# Changes to a minibinder against a DUF4926 domain-containing protein

The target was a bacterial DUF4926 domain-containing protein.

Target sequence: MPELFDVVELTVDIPEHGLCAGMQGTIVHCHSGSYEAEFSNGAGETLDFLSLVPEQFIVVWRARTKSWVPLRERIAVLMDRLPEEAEREILDLAYILHARKHQSLTRRDAV

Starting binder sequence: SFEERKQRQIQALQAAARRAAKNPGSEEDKRNLRNGARDFVRWLHEQGFSDEDREEVVDLFRYDFERALSNADIRELFRLLDQ

Structure prediction before any mutation:
């Protein structure tokens, strides 16, 4: 569950506010079922304060534990929002990447 | 690392301060900022922090909180930092 001061990352574009998927904001206010986040530029200037619903973002840093959310947990949240056919595509990619790592290790060892 | 966690918390408090300054009638925004700042000071004491770290936090309280919190609130945060 998103909490005050968590860092969130957009999973959708919000073109009316000039925001894109992958942009990060900080939760500064919590409501029932919605969260206000501040998005800023690299110089720390506020671009926008925006009300978000959980489906529009993932948490990438937890204020309570002061730690980054592991990539596998981020992937799991996104997979819960995807249909089974998209989940199978992700699994197929994982097999490709796993096979590449195994091939590299096997070739290196044979030399 | 300590430095990375410190910087993330400073950035979060800066964002909360900007929100509180933009919404001066919101007691909830001020309370969120005060409580967040107190928790950050508690965490700093639990971790241990240098004089350089202290100066960075003093700058946060003096410059980023100036338009968000009362002078009394800011003085209390300085008191807690120096405990």
């Amino acid at each position: 569950m998103p909490e005050l001061f968590d860092v969130v990352e957009l999973t959708v574009d919000i073109p009316e506010h000039g925001l894109c998927a992958g942009m990060q904001g900080t939760i500064v206010h919590c409501h029932s079922g919605s969260y206000e986040a501040e998005f800023s530029n690299g110089a720390g200037e506020t671009l926008d304060f925006l009300s978000l619903v959980p489906e529009q973002f993932i948490v990438v840093w937890r204020a309570r534990t002061k730690s980054w959310v592991p990539l596998r947990e981020r992937i799991a949240v996104l997979m819960d929002r995807l249909p089974e056919e998209a989940e199978r595509e992700i699994l197929d990619l994982a097999y490709i990447l796993h096979a590449r790592k195994h091939q590299s290790l096997t070739r290196r060892d044979a030399v | 690392s300590f430095e990375e966690r410190k910087q993330r918390q400073i950035q979060a408090l800066q964002a909360a301060a900007r929100r509180a300054a933009k919404n001066p009638g919101s007691e909830e925004d001020k309370r969120n900022l005060r409580n967040g700042a107190r928790d950050f000071v508690r965490w700093l004491h639990e971790q241990g922090f240098s004089d350089e770290d202290r100066e960075e936090v003093v700058d946060l309280f003096r410059y980023d909180f100036e338009r968000a919190l009362s002078n009394a609130d800011i003085r209390e945060l300085f008191r807690l930092l120096d405990q």

All structures and outcomes here were predicted by computer, and none was measured in an experiment.

Trial 1. With binder Arg18 to Leu, the predicted affinity for the target fell sharply relative to the starting design, which served as the template. Arg18, on the binder's first helix, had formed a salt bridge with target Glu38 and a hydrogen bond to target Thr46. A leucine side chain can make neither, which probably contributed, although the variant could not be placed reliably on the target. Arg18 stayed.

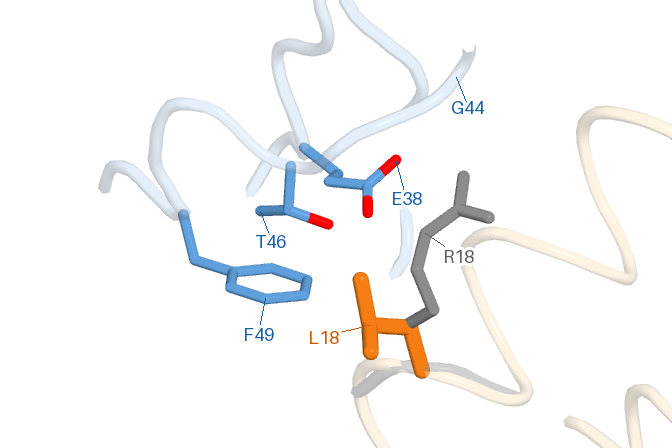
Arg18 to Leu, laid onto the earlier design's pose, with the old side chain gray, the new one orange, and target Glu38, Gly44, Thr46 and Phe49 blue. Dashes in these pictures mark polar contacts in a single prediction; some don't hold up in repeat predictions, and the text doesn't count them.

Trial 2. With Arg5 to Thr, predicted binding came out much stronger than for the template. Both side chains at this first-helix position rested against target Lys66, and binder Ala15 lost its contact with target Thr26, so the contacts alone did not explain the gain. Removing a long, positive side chain from beside a positive lysine may have relieved repulsion. This variant became the template.

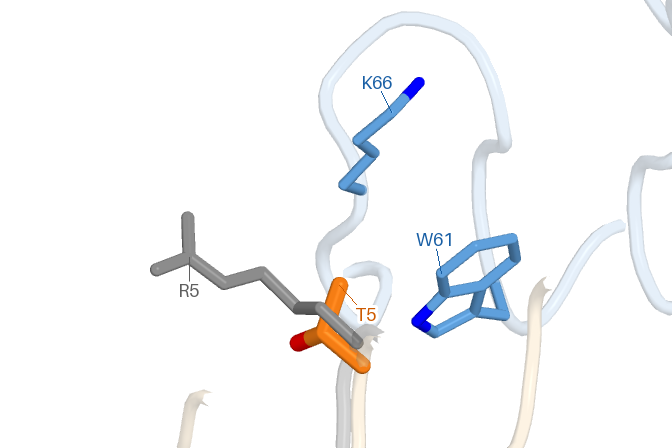
Arg5 to Thr, with target Trp61 and Lys66.

Trial 3. When the binder took on Trp43 to Gln, its modelled engagement with the target was severely impaired. Trp43, on the second helix, had lain against target Lys66. Glutamine kept that contact and added a hydrogen bond, while binder Ala15 regained target Thr26. A neutral hydrogen bond was perhaps a poor substitute for a broad aromatic ring beside the lysine. Trp43 was retained.

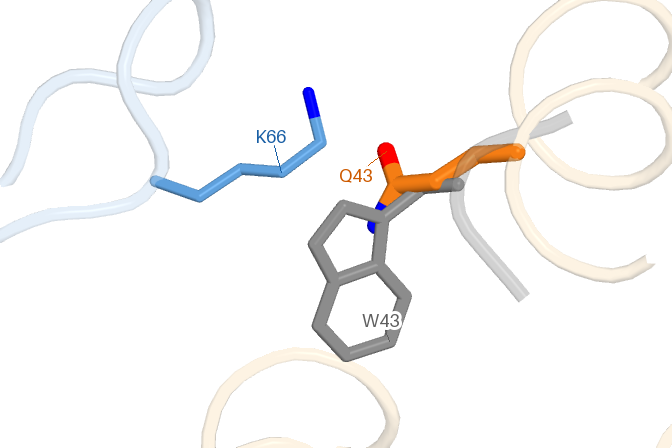
Trp43 to Gln, with target Lys66.

Trial 4. The predicted interface for Ala16 to Ile, Lys22 to Trp and Trp43 to Tyr was worse than that of the template. Ile16 touched target Val28 as well as Phe5, Trp22 reached target Thr46 as well as Phe49, and Tyr43 stayed against target Lys66. However, binder Arg19 and Asp29 both lost their hydrogen bonds to target His29. The added bulk may have disturbed that region, but no single change could be blamed, and none was kept.

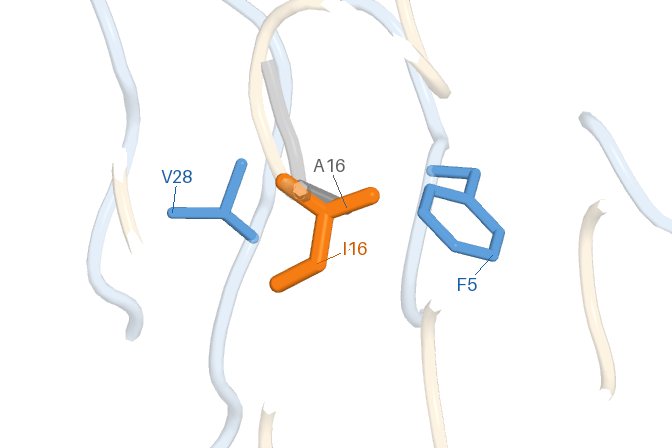
Ala16 to Ile, with target Phe5 and Val28.

Trial 5. With the binder carrying Asp29 to Ile, the modelled complex appeared far less stable than with the template. Asp29, on the second helix, had hydrogen-bonded to target His29, whereas isoleucine found no lasting partner. Binder Arg19 also shifted its packing from target His29 to Glu36. The branched, nonpolar side chain may have fitted poorly here and unsettled the nearby arginine. The change was dropped.

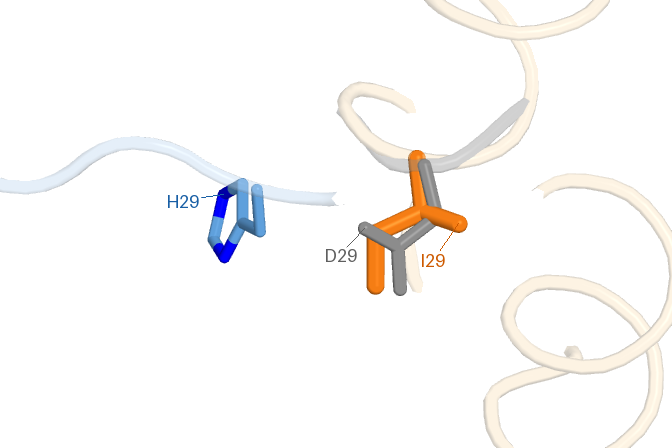
Asp29 to Ile, with target His29.

Trial 6. With Asp29 to Ser, the predicted affinity stayed about where it was. Serine only grazed target His29, so the aspartate's hydrogen bond seemed dispensable. This suggested that isoleucine had been costly because of its shape or nonpolar character, rather than simply because the bond was missing. The template was unchanged.

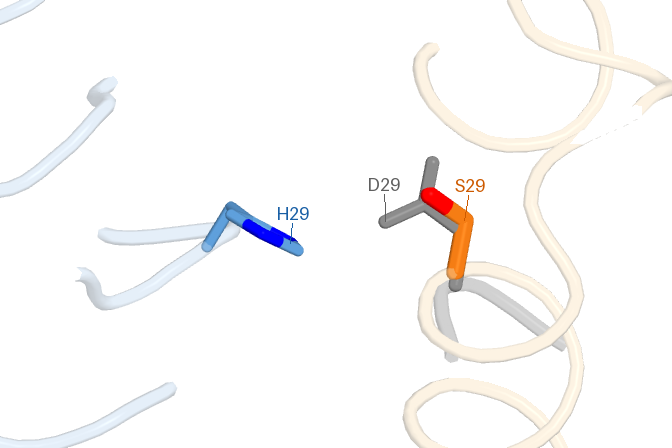
Asp29 to Ser, with target His29.

Trial 7. With Arg19 to Tyr, computed binding came out stronger than for the template. Arg19, on the first helix, had lain across target Val28, His29 and Phe49, with a hydrogen bond to His29 and a salt bridge to Glu36. Tyrosine gave up both polar links but packed against all four residues, and binder Leu13 gained a contact with target Phe5. A rigid ring plausibly suited this partly nonpolar stretch of the target's strands better than a flexible, charged chain. Tyr19 joined Thr5 in the template.

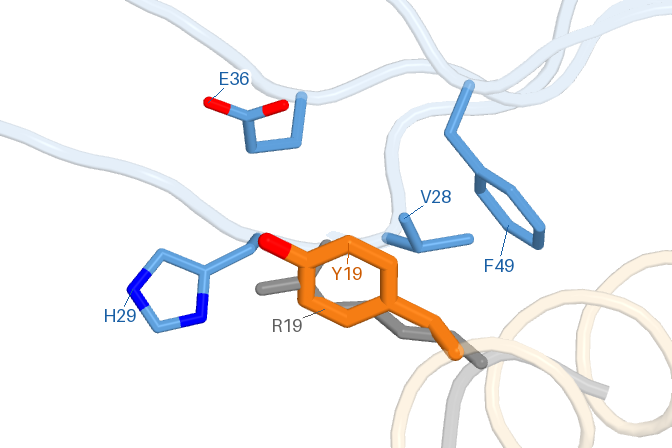
Arg19 to Tyr, with target Val28, His29, Glu36 and Phe49.

Trial 8. When the binder took on Ala16 to Leu, Arg18 to Tyr and Asn32 to Thr, its predicted engagement was greatly impaired. Leu16 added target Val28 to its Phe5 contact, and Thr32 touched target Leu4 as asparagine had. Tyr18 leaned on target Phe49 in place of the arginine's links to Glu38 and Thr46, while binder Glu28 no longer packed against target His29. Trial 1 made the loss of Arg18 the likeliest cause, though this trial did not isolate it. All three changes were discarded.

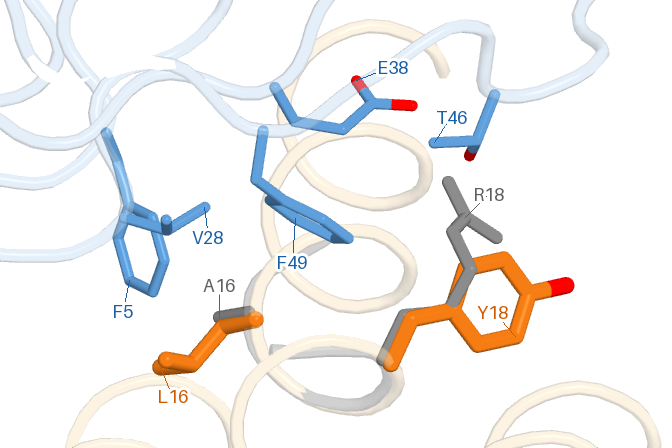
Arg18 to Tyr and Ala16 to Leu, with target Phe5, Val28, Glu38, Thr46 and Phe49.

Trial 9. The computed interface for Arg8 to Ile, Asp29 to Leu and Asn71 to Asp was better than that of the template. Ile8 sat against target Trp61 and Trp68 as arginine had, offering the rings a wholly nonpolar partner. Leu29 traded a hydrogen bond for packing against target His29, a contact that isoleucine had not held in an earlier template. Position 71, on the fourth helix, had no persistent target contact before or after. New hydrogen bonds also joined binder Gln9 to target Lys66 and binder Glu28 to target His29. The credit could not be divided, and all three changes entered the template.

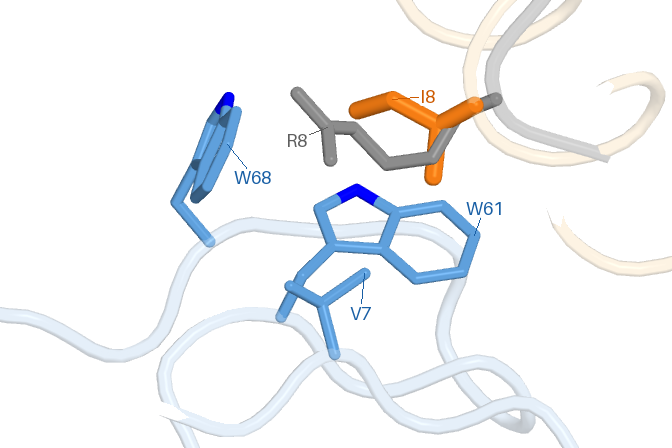
Arg8 to Ile, with target Val7, Trp61 and Trp68.

Trial 10. With the binder carrying Asp39 to Leu, the predicted complex appeared about as stable as with the template. Asp39, on the second helix, had formed a salt bridge with target Lys66, whereas leucine made no regular contact. The bridge apparently added little, as often happens when charged groups are equally well satisfied by water. Asp39 remained.

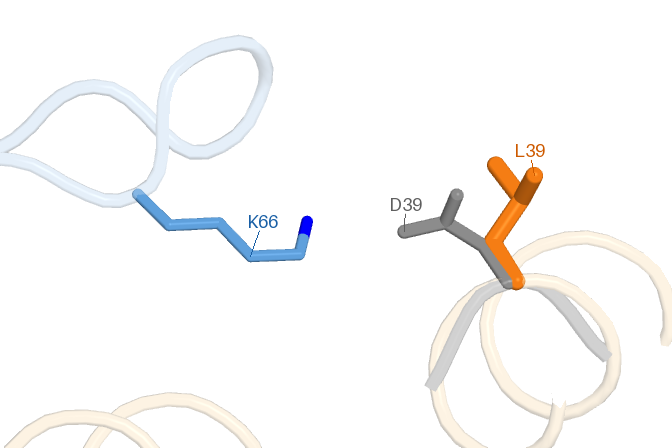
Asp39 to Leu, with target Lys66.

Trial 11. With Tyr19 to Met, the expected affinity held roughly level. Methionine kept the contacts with target Val28, Glu36 and Phe49 but not with His29. An aromatic ring therefore seemed optional here, provided that a sizeable, uncharged side chain covered the patch. The template kept Tyr19.

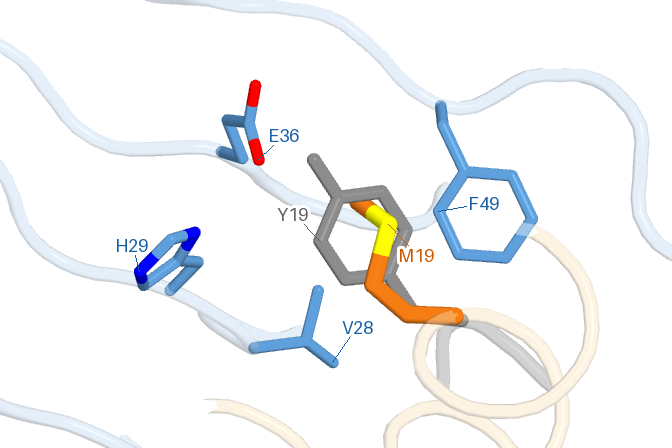
Tyr19 to Met, with target Val28, His29, Glu36 and Phe49.

Trial 12. With Ile8 to Phe, Arg18 to Gln and Tyr19 to Val, modelled binding came out weaker than for the template. Phe8 reached target Val7 in addition to Trp61 and Trp68. Gln18 kept the hydrogen bond to target Thr46 and touched Phe49 but lost the Glu38 salt bridge, while the short Val19 retained only target Val28 and Phe49. Binder Gln9 also lost its hydrogen bond to target Lys66, and binder Leu13 and Lys22 came away from target Phe5 and Phe49, respectively. Either the missing charge or the reduced coverage could have mattered, and the set was not adopted.

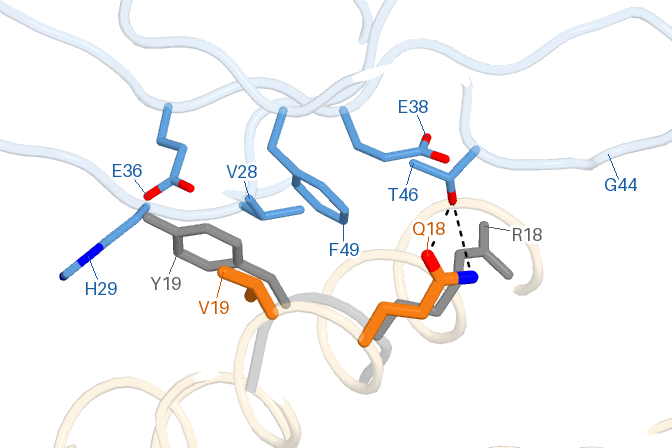
Tyr19 to Val and Arg18 to Gln, with target Val28, His29, Glu36, Glu38, Thr46 and Phe49.

Trial 13. When the binder took on Ala16 to Val, its predicted engagement was essentially preserved. Valine kept the first helix's contact with target Phe5 and extended it to Val28. The site seemed to have room for a slightly larger nonpolar group without rewarding it. Ala16 stayed.

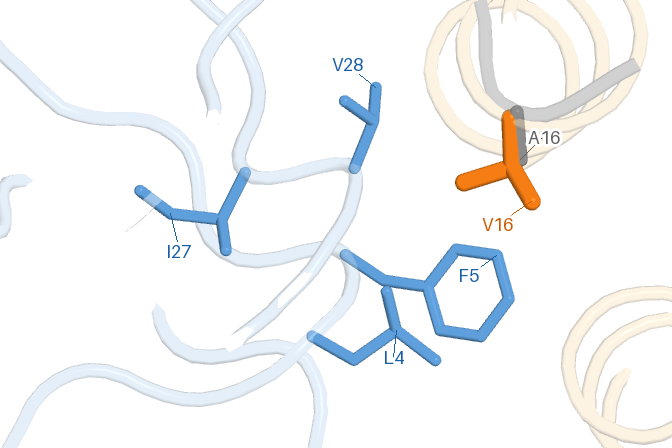
Ala16 to Val, with target Leu4, Phe5, Ile27 and Val28.

Trial 14. The modelled interface for Leu13 to Tyr was about equal to that of the template. Both side chains rested on target Phe5 from the first helix. Pairing two aromatic rings apparently offered no more than leucine's nonpolar surface already did, and Leu13 was kept.

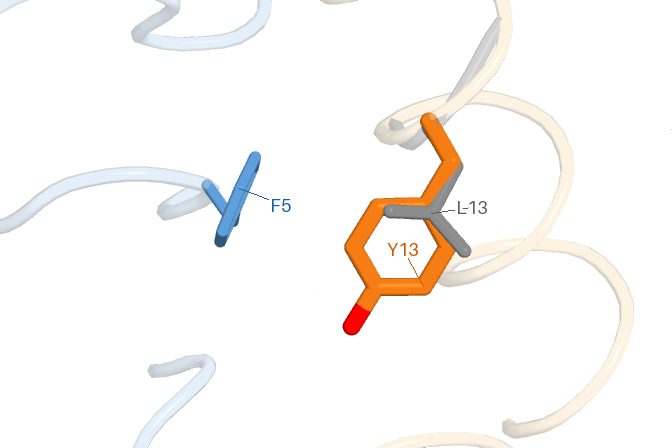
Leu13 to Tyr, with target Phe5.

Trial 15. With the binder carrying Trp43 to Asp, the computed complex appeared about as stable as with the template. Aspartate still touched target Lys66 and formed a salt bridge with it, while binder Gln9 and Asp39 lost their polar links to that lysine. A negative charge may have compensated for the missing ring where neutral glutamine had not, although the two were tried on different templates. Trp43 remained.

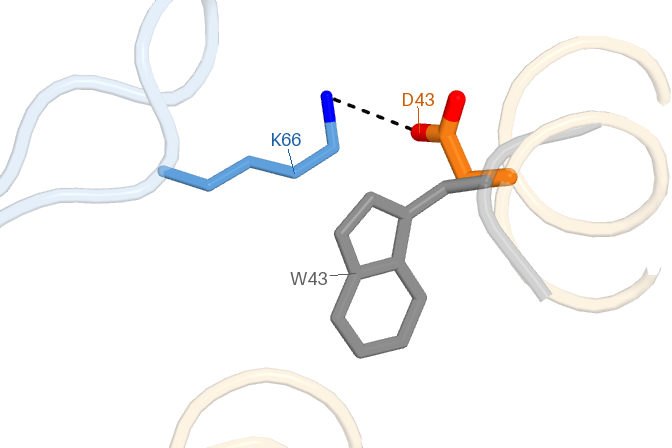
Trp43 to Asp, with target Lys66.

Trial 16. With Ala12 to Trp, Ala16 to Ile and Lys22 to His, the predicted affinity fell steeply. Both alanines had sat against target Phe5. Trp12 spread further onto target Thr26 and Trp61, and Ile16 onto target Val28, but binder Leu13 lost Phe5, and His22 only brushed target Phe49, where lysine had packed. The larger side chains may have kept the first helix from settling closely, though their effects were not separated from that of His22. None was carried forward.

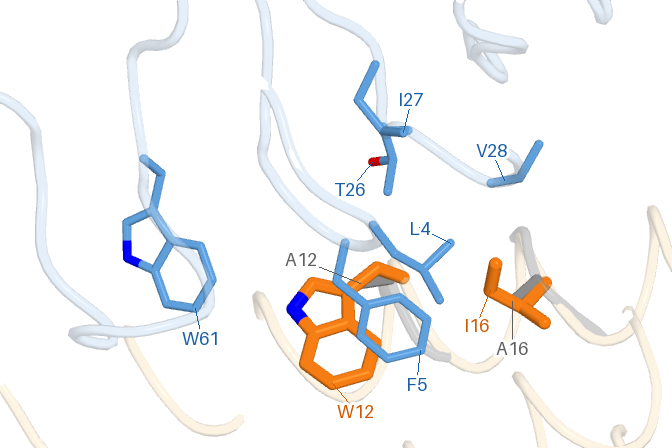
Ala12 to Trp and Ala16 to Ile, with target Phe5, Thr26, Val28 and Trp61.

The best design overall was the template from trial 9, which carried Arg5 to Thr, Arg8 to Ile, Arg19 to Tyr, Asp29 to Leu and Asn71 to Asp. It was predicted to bind far better than the starting design, and its interface was modelled with confidence.

Final binder sequence: SFEETKQIQIQALQAAARYAAKNPGSEELKRNLRNGARDFVRWLHEQGFSDEDREEVVDLFRYDFERALSDADIRELFRLLDQ

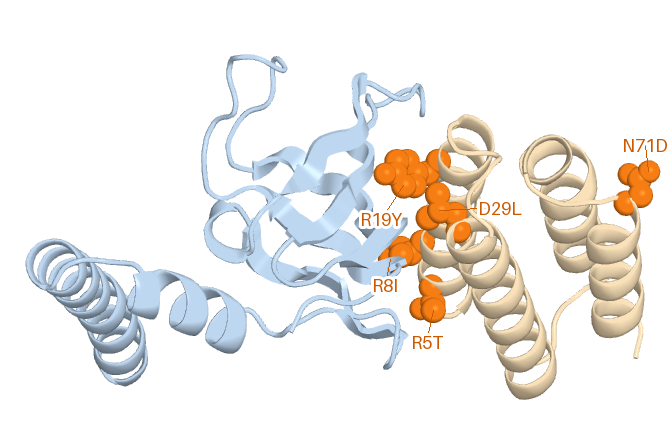
The whole final complex, with the target pale blue, the binder pale orange and the side chains that differ from the start as orange spheres.

The predictions favored a binder whose first helix carried most of the interface across the target's strands, with the second helix adding contacts to target Leu4, His29 and Lys66. The clearest preferences were for arginine at binder position 18, facing target Glu38 and Thr46, a large uncharged residue such as tyrosine or methionine at 19, over target Val28 and Phe49, and threonine over arginine at 5, beside target Lys66. At binder position 43, tryptophan or a negatively charged aspartate suited that same lysine. Isoleucine at 8, against target Trp61 and Trp68, and leucine at 29, against target His29, were favored only as part of a group. Around target Phe5, alanine at 12, leucine or tyrosine at 13, and alanine or valine at 16 sufficed.

The predictions argued against replacing binder Arg18, and against glutamine at 43 or isoleucine at 29. They also suggested caution with tryptophan at 12 and anything larger than valine at 16, although these were tried only alongside other changes. Extra contacts alone were a poor guide, since several variants gained them while their predicted binding stayed level or fell.